The target is an exosome protein from unclassified Candidatus Heimdallarchaeota, possibly a single domain of it, and the binder is a 90-residue minibinder. Every structure and outcome here is a computed prediction, and nothing has been measured in the laboratory.

Target sequence: MDITISKAEYSFSIHATEDFDKNLEALANLIPEELIQETELVVEELVGGYDNPIEYVTITFSKQKLVNKILDHLISQMSAEQKSQLYGEFEERFNQNKKSFHLRIDKQGIYNNELILSSATNVIKIEIRLRSYVKDVNFKQFLVDRGLLFKD

Starting design: GELEKVFDEIVDFFKSLAKDNMELKFEEDELNKIVTLSGKGFVIAALPEEDEVPVDAWVNGELVEEYEVKSVESVEEIKEKLKKIVEENQ

Here is the predicted structure of the unmutated complex.
Amino acid sequence: MDITISKAEYSFSIHATEDFDKNLEALANLIPEELIQETELVVEELVGGYDNPIEYVTITFSKQKLVNKILDHLISQMSAEQKSQLYGEFEERFNQNKKSFHLRIDKQGIYNNELILSSATNVIKIEIRLRSYVKDVNFKQFLVDRGLLFKD
Amino acid sequence: GELEKVFDEIVDFFKSLAKDNMELKFEEDELNKIVTLSGKGFVIAALPEEDEVPVDAWVNGELVEEYEVKSVESVEEIKEKLKKIVEENQ
């Protein structure tokens, strides 16, 4: 095995004025509920501007079978145009030191069951970590072959 | 640091398992340290990451073990299963 996808991590903030259940509903439109139940949500309380409380929610999938199911689902929700956008933005989204690729999904959009790539702050961040047991690998081509990126 | 000691101990363990019909491969550059022991029916591999040292095992191309080692003490916990995989798939 030359390259694997070792983790998928979903994270987002819930501000004090937001409805927690609506945020969970948005997450369920992005991750099938049965897969959410196979891991634990980690909730960390933070302090935002003007001492407003923020709940930072993280869900991490680190078993290959679950990671592949999560990614297959995510990929099935994306259009070829969105995959092409991610292809063109690969260098901006890929951290060479961590071997991670990220995308951000508009939280309001996915609550309404519409996947919209976003660079704003009210998002669900998805981080995909790759692992390679060989040198000189092409991570971009691996993601094309996996179906997350589309080269026109 | 601790993860470097974890990785070094795993490298020593892989070396202790290696025989002439296997390939022990160590690779290092500025970003990566990787140790792999390969035989006829198995591959075991490890590399240090930011928070852990993952150790994976494949038998006939199928991932069968997947460990996240975070301390030197935890290295002992994985040795028996890895040894069995190597011994049973020669």

The starting design presents its strands to the target. Binder Ile34, Ala45, Leu47, Asp56 and Trp58 gather around target Tyr133, with Trp58 also reaching target Met1. Target Arg131 rests against binder Leu47 and Pro54 and forms salt bridges with binder Glu49 and Asp56. Farther out, binder Glu52 pairs with target Lys7, while binder Leu63 and Glu66 lie against target Gln64 and Lys63, respectively.

Each round makes replacements in the binder and compares the result with the incumbent, the best design so far.

## Round 1: Ala45 and Asp56

What do A45M and D56F do together? They are predicted to diminish binding sharply. In the incumbent, both strand residues touch target Tyr133, and Asp56 also hydrogen bonds to it and pairs with target Arg131. The variant cannot be placed reliably on the target. Phenylalanine can make neither polar link, which is a plausible cause, but the effect of the methionine cannot be separated out.

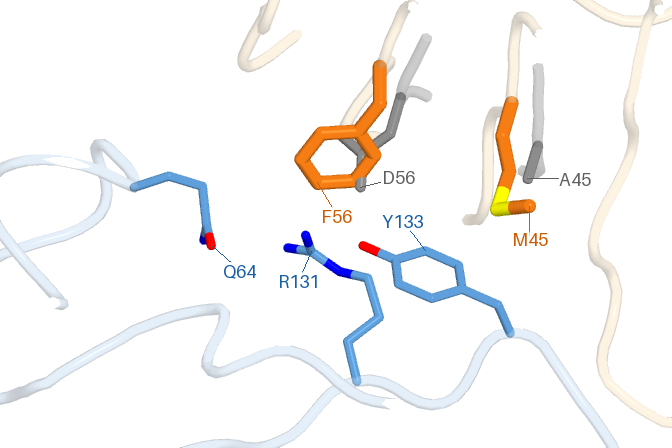
D56F and A45M near target Gln64, Arg131 and Tyr133, with old side chains in gray, new ones in orange and target residues in blue. In every panel, a dashed line is a polar contact in that particular model; the text goes by what most predictions agree on, which may be fewer bonds.

## Round 2: Leu63

How does L63Y fare? It underperforms badly in silico. Binder Leu63, on the fifth strand, lies against target Gln64, and with tyrosine there the model finds no dependable arrangement of the complex. A broad, rigid ring may not fit where the branched leucine does.

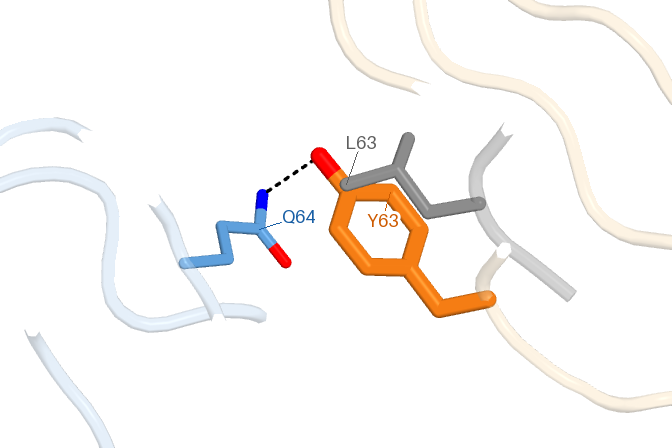
L63Y beside target Gln64.

## Round 3: Leu63

What about L63F? This variant is predicted to bind far worse. Leucine's contact with target Gln64 again gives way to an uncertain placement. Phenylalanine lacks tyrosine's hydroxyl, so the ring they share is the likelier problem.

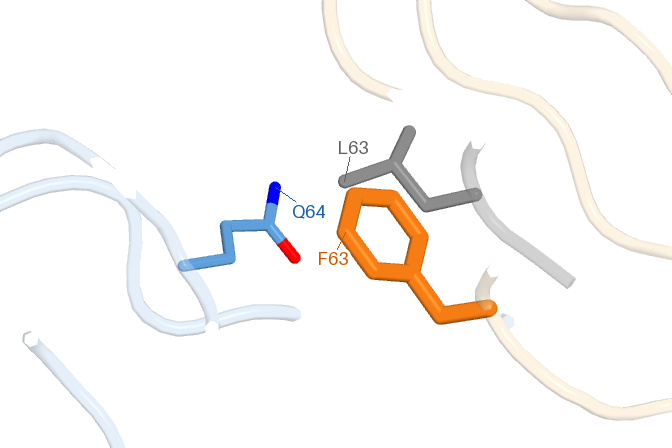
L63F beside target Gln64.

## Round 4: Pro54

What follows from P54K? The replacement is predicted to be severely damaging. Binder Pro54, on the fourth strand, offers a compact, uncharged surface to target Arg131. Lysine would bring a positive charge near that arginine and free the backbone from proline's restraint. Either could explain why no convincing complex emerges.

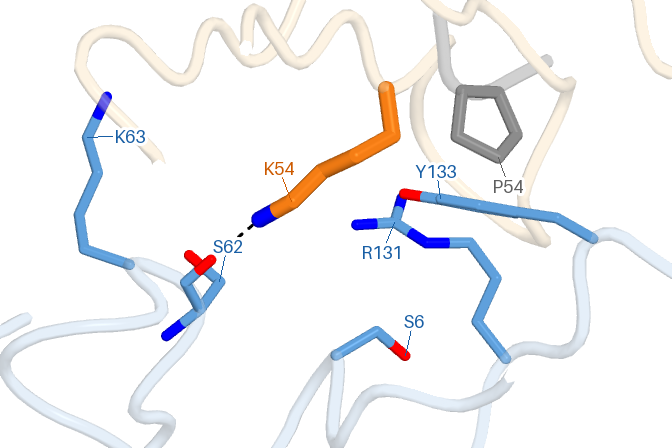
P54K with target Ser6, Ser62, Lys63, Arg131 and Tyr133.

## Round 5: Ile34 and Pro54

How do I34L and P54R compare with the incumbent? The pair underperforms by a wide margin in silico. Binder Ile34 contacts target Tyr133 and Pro54 contacts target Arg131, but the variant's position is too uncertain to read. Arginine at 54 may share lysine's drawbacks, although the change in branching at 34 could also matter.

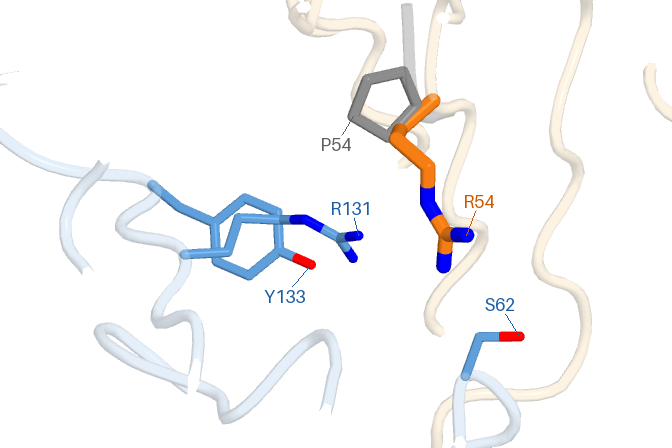
P54R with target Ser62, Arg131 and Tyr133.

## Round 6: Glu49

What does E49P do? It is predicted to diminish binding greatly. From a binder loop, Glu49 forms a salt bridge with target Arg131. Proline removes the charge and constrains the loop, and the model no longer settles on a way for the proteins to meet.

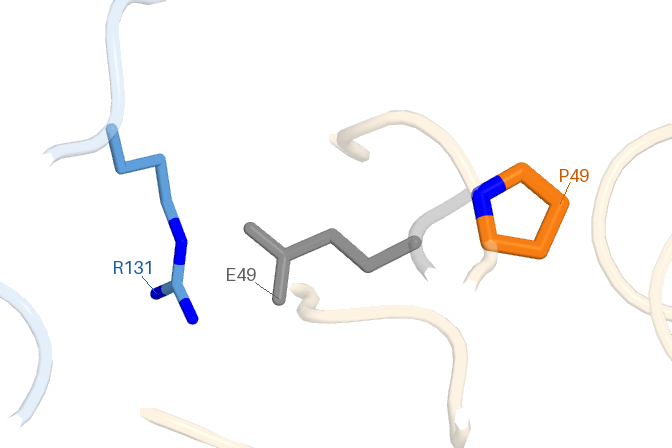
E49P near target Arg131, with the variant laid onto the earlier design's pose.

## Round 7: Glu49

And E49M? It is predicted to bind much worse, again without a trustworthy placement. Methionine is flexible and roughly as long as glutamate, but it cannot form a salt bridge with target Arg131. Taken with the proline result, this suggests that the negative charge is what counts.

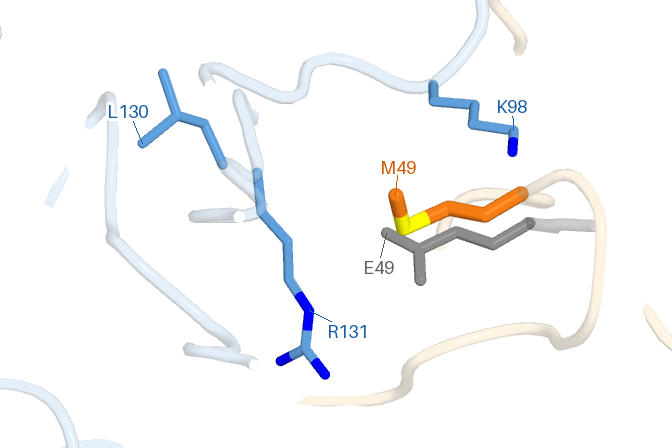
E49M with target Lys98, Leu130 and Arg131.

## Round 8: Ala45

What is the effect of A45K? It is predicted to boost binding and becomes the incumbent. Like alanine, lysine on the third strand rests against target Tyr133, a contact its hydrocarbon stem can supply.

Elsewhere, binder Asp51 gains a salt bridge with target Lys7, and binder Glu66 a backbone hydrogen bond with target Lys63. Binder Glu27 and Asn32 lose hold of target Lys135 and Lys99, respectively, and binder Asp56 no longer presses against the tyrosine. The gain may reflect this small resettling, since the lysine's own contact does not explain it.

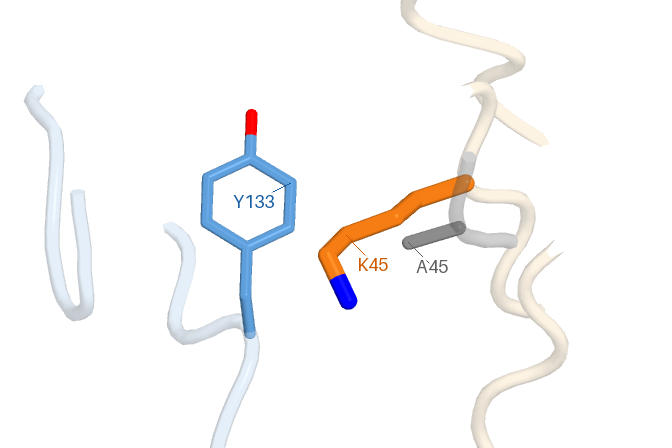
A45K beside target Tyr133.

## Round 9: Pro54 and Trp58

What happens with P54V and W58V? Together they are predicted to be highly damaging. The incumbent sets Pro54 against target Arg131 and Trp58 against target Tyr133, whereas the variant has no reliable position. Valine offers much less surface than tryptophan and lacks proline's ring, so either replacement could be responsible. Added positive charge cannot be the explanation here.

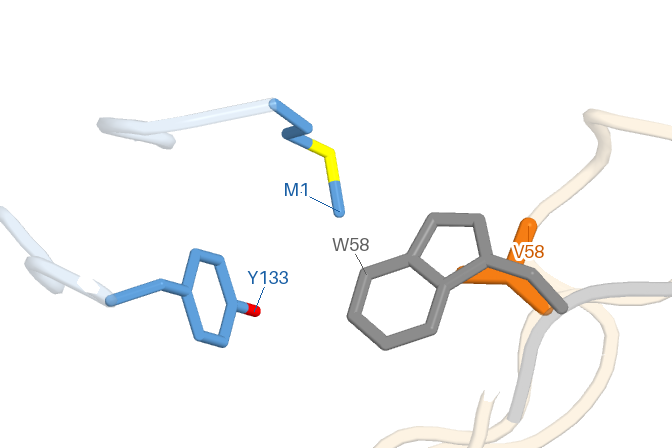
W58V with target Met1 and Tyr133.

## Round 10: Glu52 and Leu63

How does the combination of E52G and L63Q perform? It heavily underperforms in silico. Binder Glu52 bridges target Lys7 and Arg131 from its loop, while glycine makes no lasting contact. Glutamine at 63 only grazes target Gln64, which leucine meets firmly.

Binder Glu68 picks up a salt bridge with target Lys7, but binder Glu66 loses its backbone hydrogen bond with target Lys63. Both replacements give up contacts, so neither can be singled out.

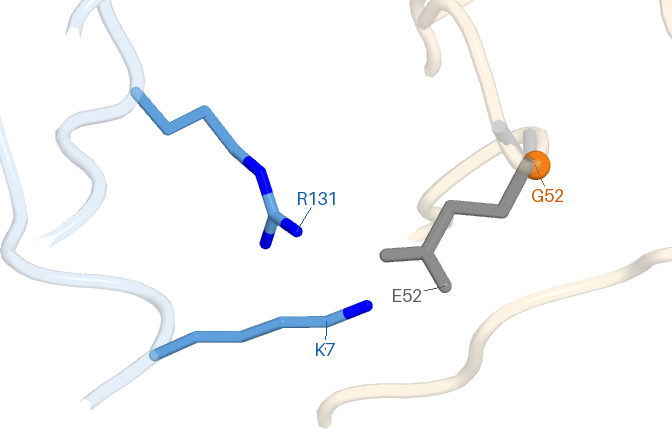
E52G with target Lys7 and Arg131.

## Round 11: Glu66

What comes of E66D? It is predicted to be advantageous and is carried forward alongside A45K. Aspartate keeps glutamate's close contacts and backbone hydrogen bonds with target Lys63 and Gln64, and adds a salt bridge with that lysine. Being one carbon shorter, it may hold the charge in a better place.

Binder Glu49 also gains a salt bridge with target Arg129, and binder Glu68 one with target Lys7, so the benefit may be spread across the interface.

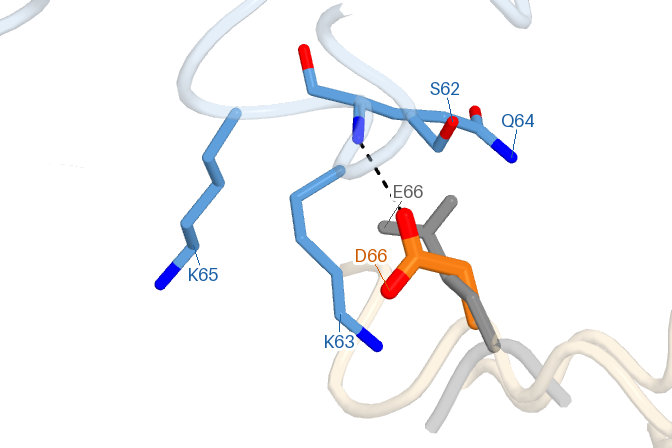
E66D with target Ser62, Lys63, Gln64 and Lys65.

## Round 12: Glu68

Where does E68K leave the design? It is predicted to bind far worse. Binder Glu68, on the fifth strand, pairs with target Lys7 and hydrogen bonds to target Ser62. Lysine still reaches that serine, bonding to its backbone, but forfeits the salt bridge and brings a like charge close to target Arg131. Binder Glu52 loses its link to target Lys7 as well. The reversed charge probably unsettles this whole basic patch.

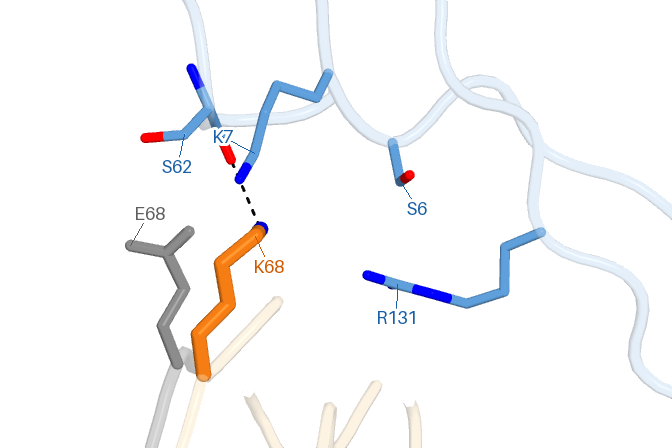
E68K with target Ser6, Lys7, Ser62 and Arg131.

## Round 13: Val43 and Ala46

What do V43Q and A46S bring? The pair outperforms the incumbent in silico, and both replacements are kept. Their own contacts, on the third strand, explain little. Glutamine only brushes target Met1, which valine leans against, and serine just reaches target Tyr133, where alanine has no steady partner.

Around them, binder Lys45 gains a salt bridge with target Asp2, binder Glu62 gains one with target Lys65, and binder Asp29 meets target Lys135. Binder Asp51 lets go of target Lys7. A shift in seating may underlie the gain, which cannot be assigned to either replacement alone.

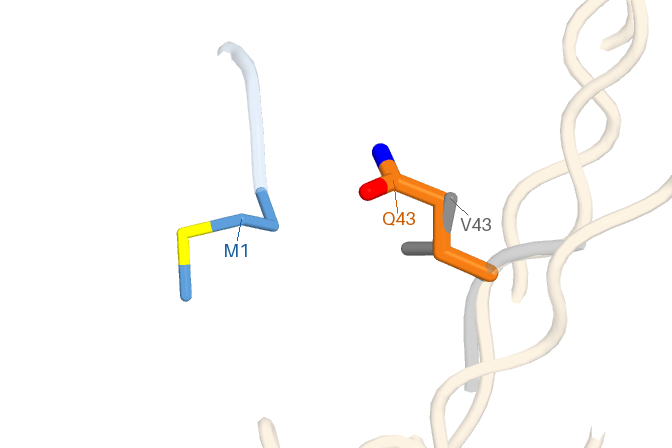
V43Q beside target Met1.

## Round 14: Lys45

What does the reversion K45A do? It is predicted to be tolerated, scoring about level with the incumbent, which keeps its lysine. Alanine gives up the salt bridge with target Asp2 but still touches target Tyr133. The bridge therefore seems dispensable, and lysine's earlier advantage appears to depend on the rest of the design.

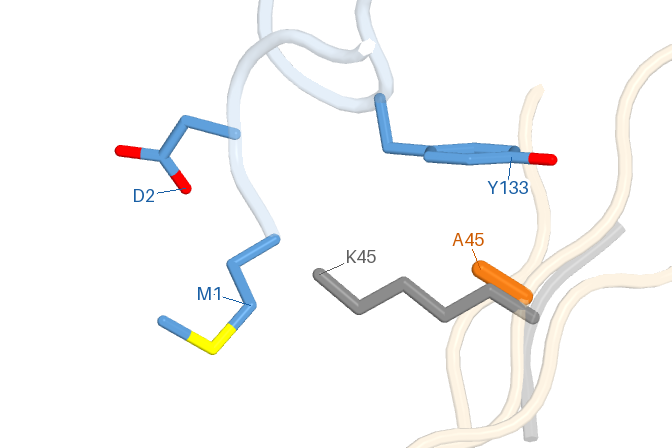
K45A with target Met1, Asp2 and Tyr133.

## Round 15: Gln43

How does Q43N fare? Predicted binding is essentially unchanged, and the incumbent stays. The shorter asparagine loses glutamine's faint contact with target Met1 and finds no other partner, suggesting that this contact contributes little.

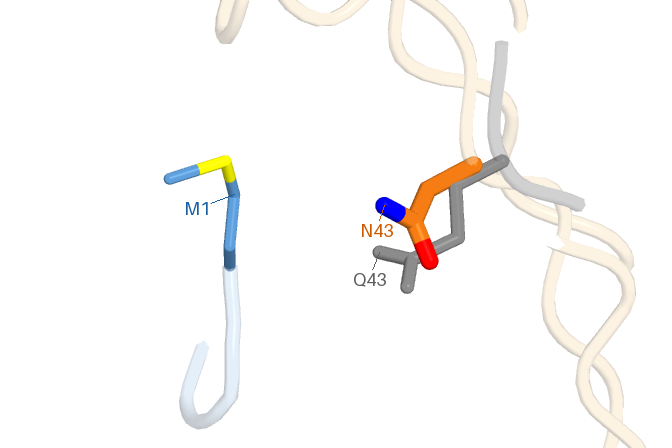
Q43N beside target Met1.

## Round 16: Asp29

What is the result of D29E? It is predicted to bind about as well as the incumbent, which is retained. Either acid lies against target Lys135 and forms a salt bridge with it. With both partners in loops, there is probably enough give to absorb the extra carbon.

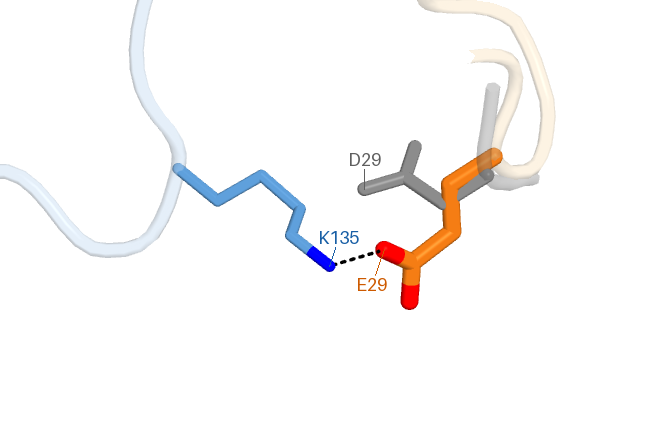
D29E beside target Lys135.

## The resulting design

The best design overall comes from round 13 and carries V43Q, A45K, A46S and E66D. It is predicted to bind far better than the starting design, and its interface is modelled with confidence.

Final sequence: GELEKVFDEIVDFFKSLAKDNMELKFEEDELNKIVTLSGKGFQIKSLPEEDEVPVDAWVNGELVEDYEVKSVESVEEIKEKLKKIVEENQ

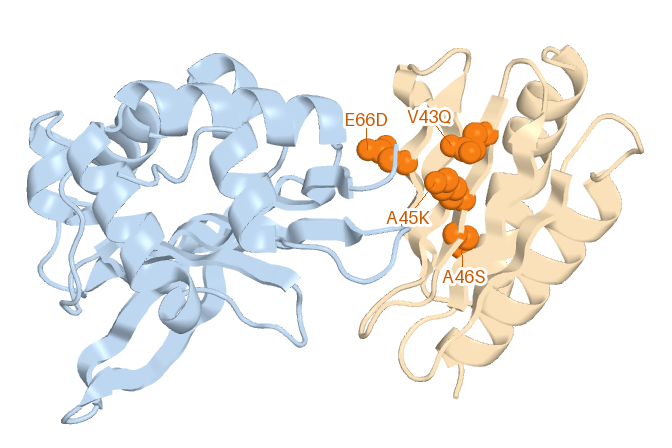
The whole final complex, with the target in pale blue, the binder in pale orange and side chains that differ from the start as orange spheres.

## What the target wants

The predictions favor a largely nonpolar bed for target Tyr133 and Arg131, made of binder Ile34, Leu47, Pro54 and Trp58, with Asp56 making polar links to both. Pro54 has direct support from a single replacement. Ile34, Asp56 and Trp58 are changed only in pairs, and Leu47 is untested.

Around this center, they favor acids facing the target's basic residues: binder Glu49 for Arg129 and Arg131, Glu52 for Lys7 and Arg131, Glu68 for Lys7, and aspartate over glutamate at 66 for Lys63. Leucine is preferred at binder position 63, against target Gln64. There is latitude in the final design for lysine or alanine at 45, glutamine or asparagine at 43, and either acid at 29.

The changes to avoid, as predicted, are removing the acid at binder position 49, placing a positive charge at 54 or 68, and putting an aromatic ring at 63.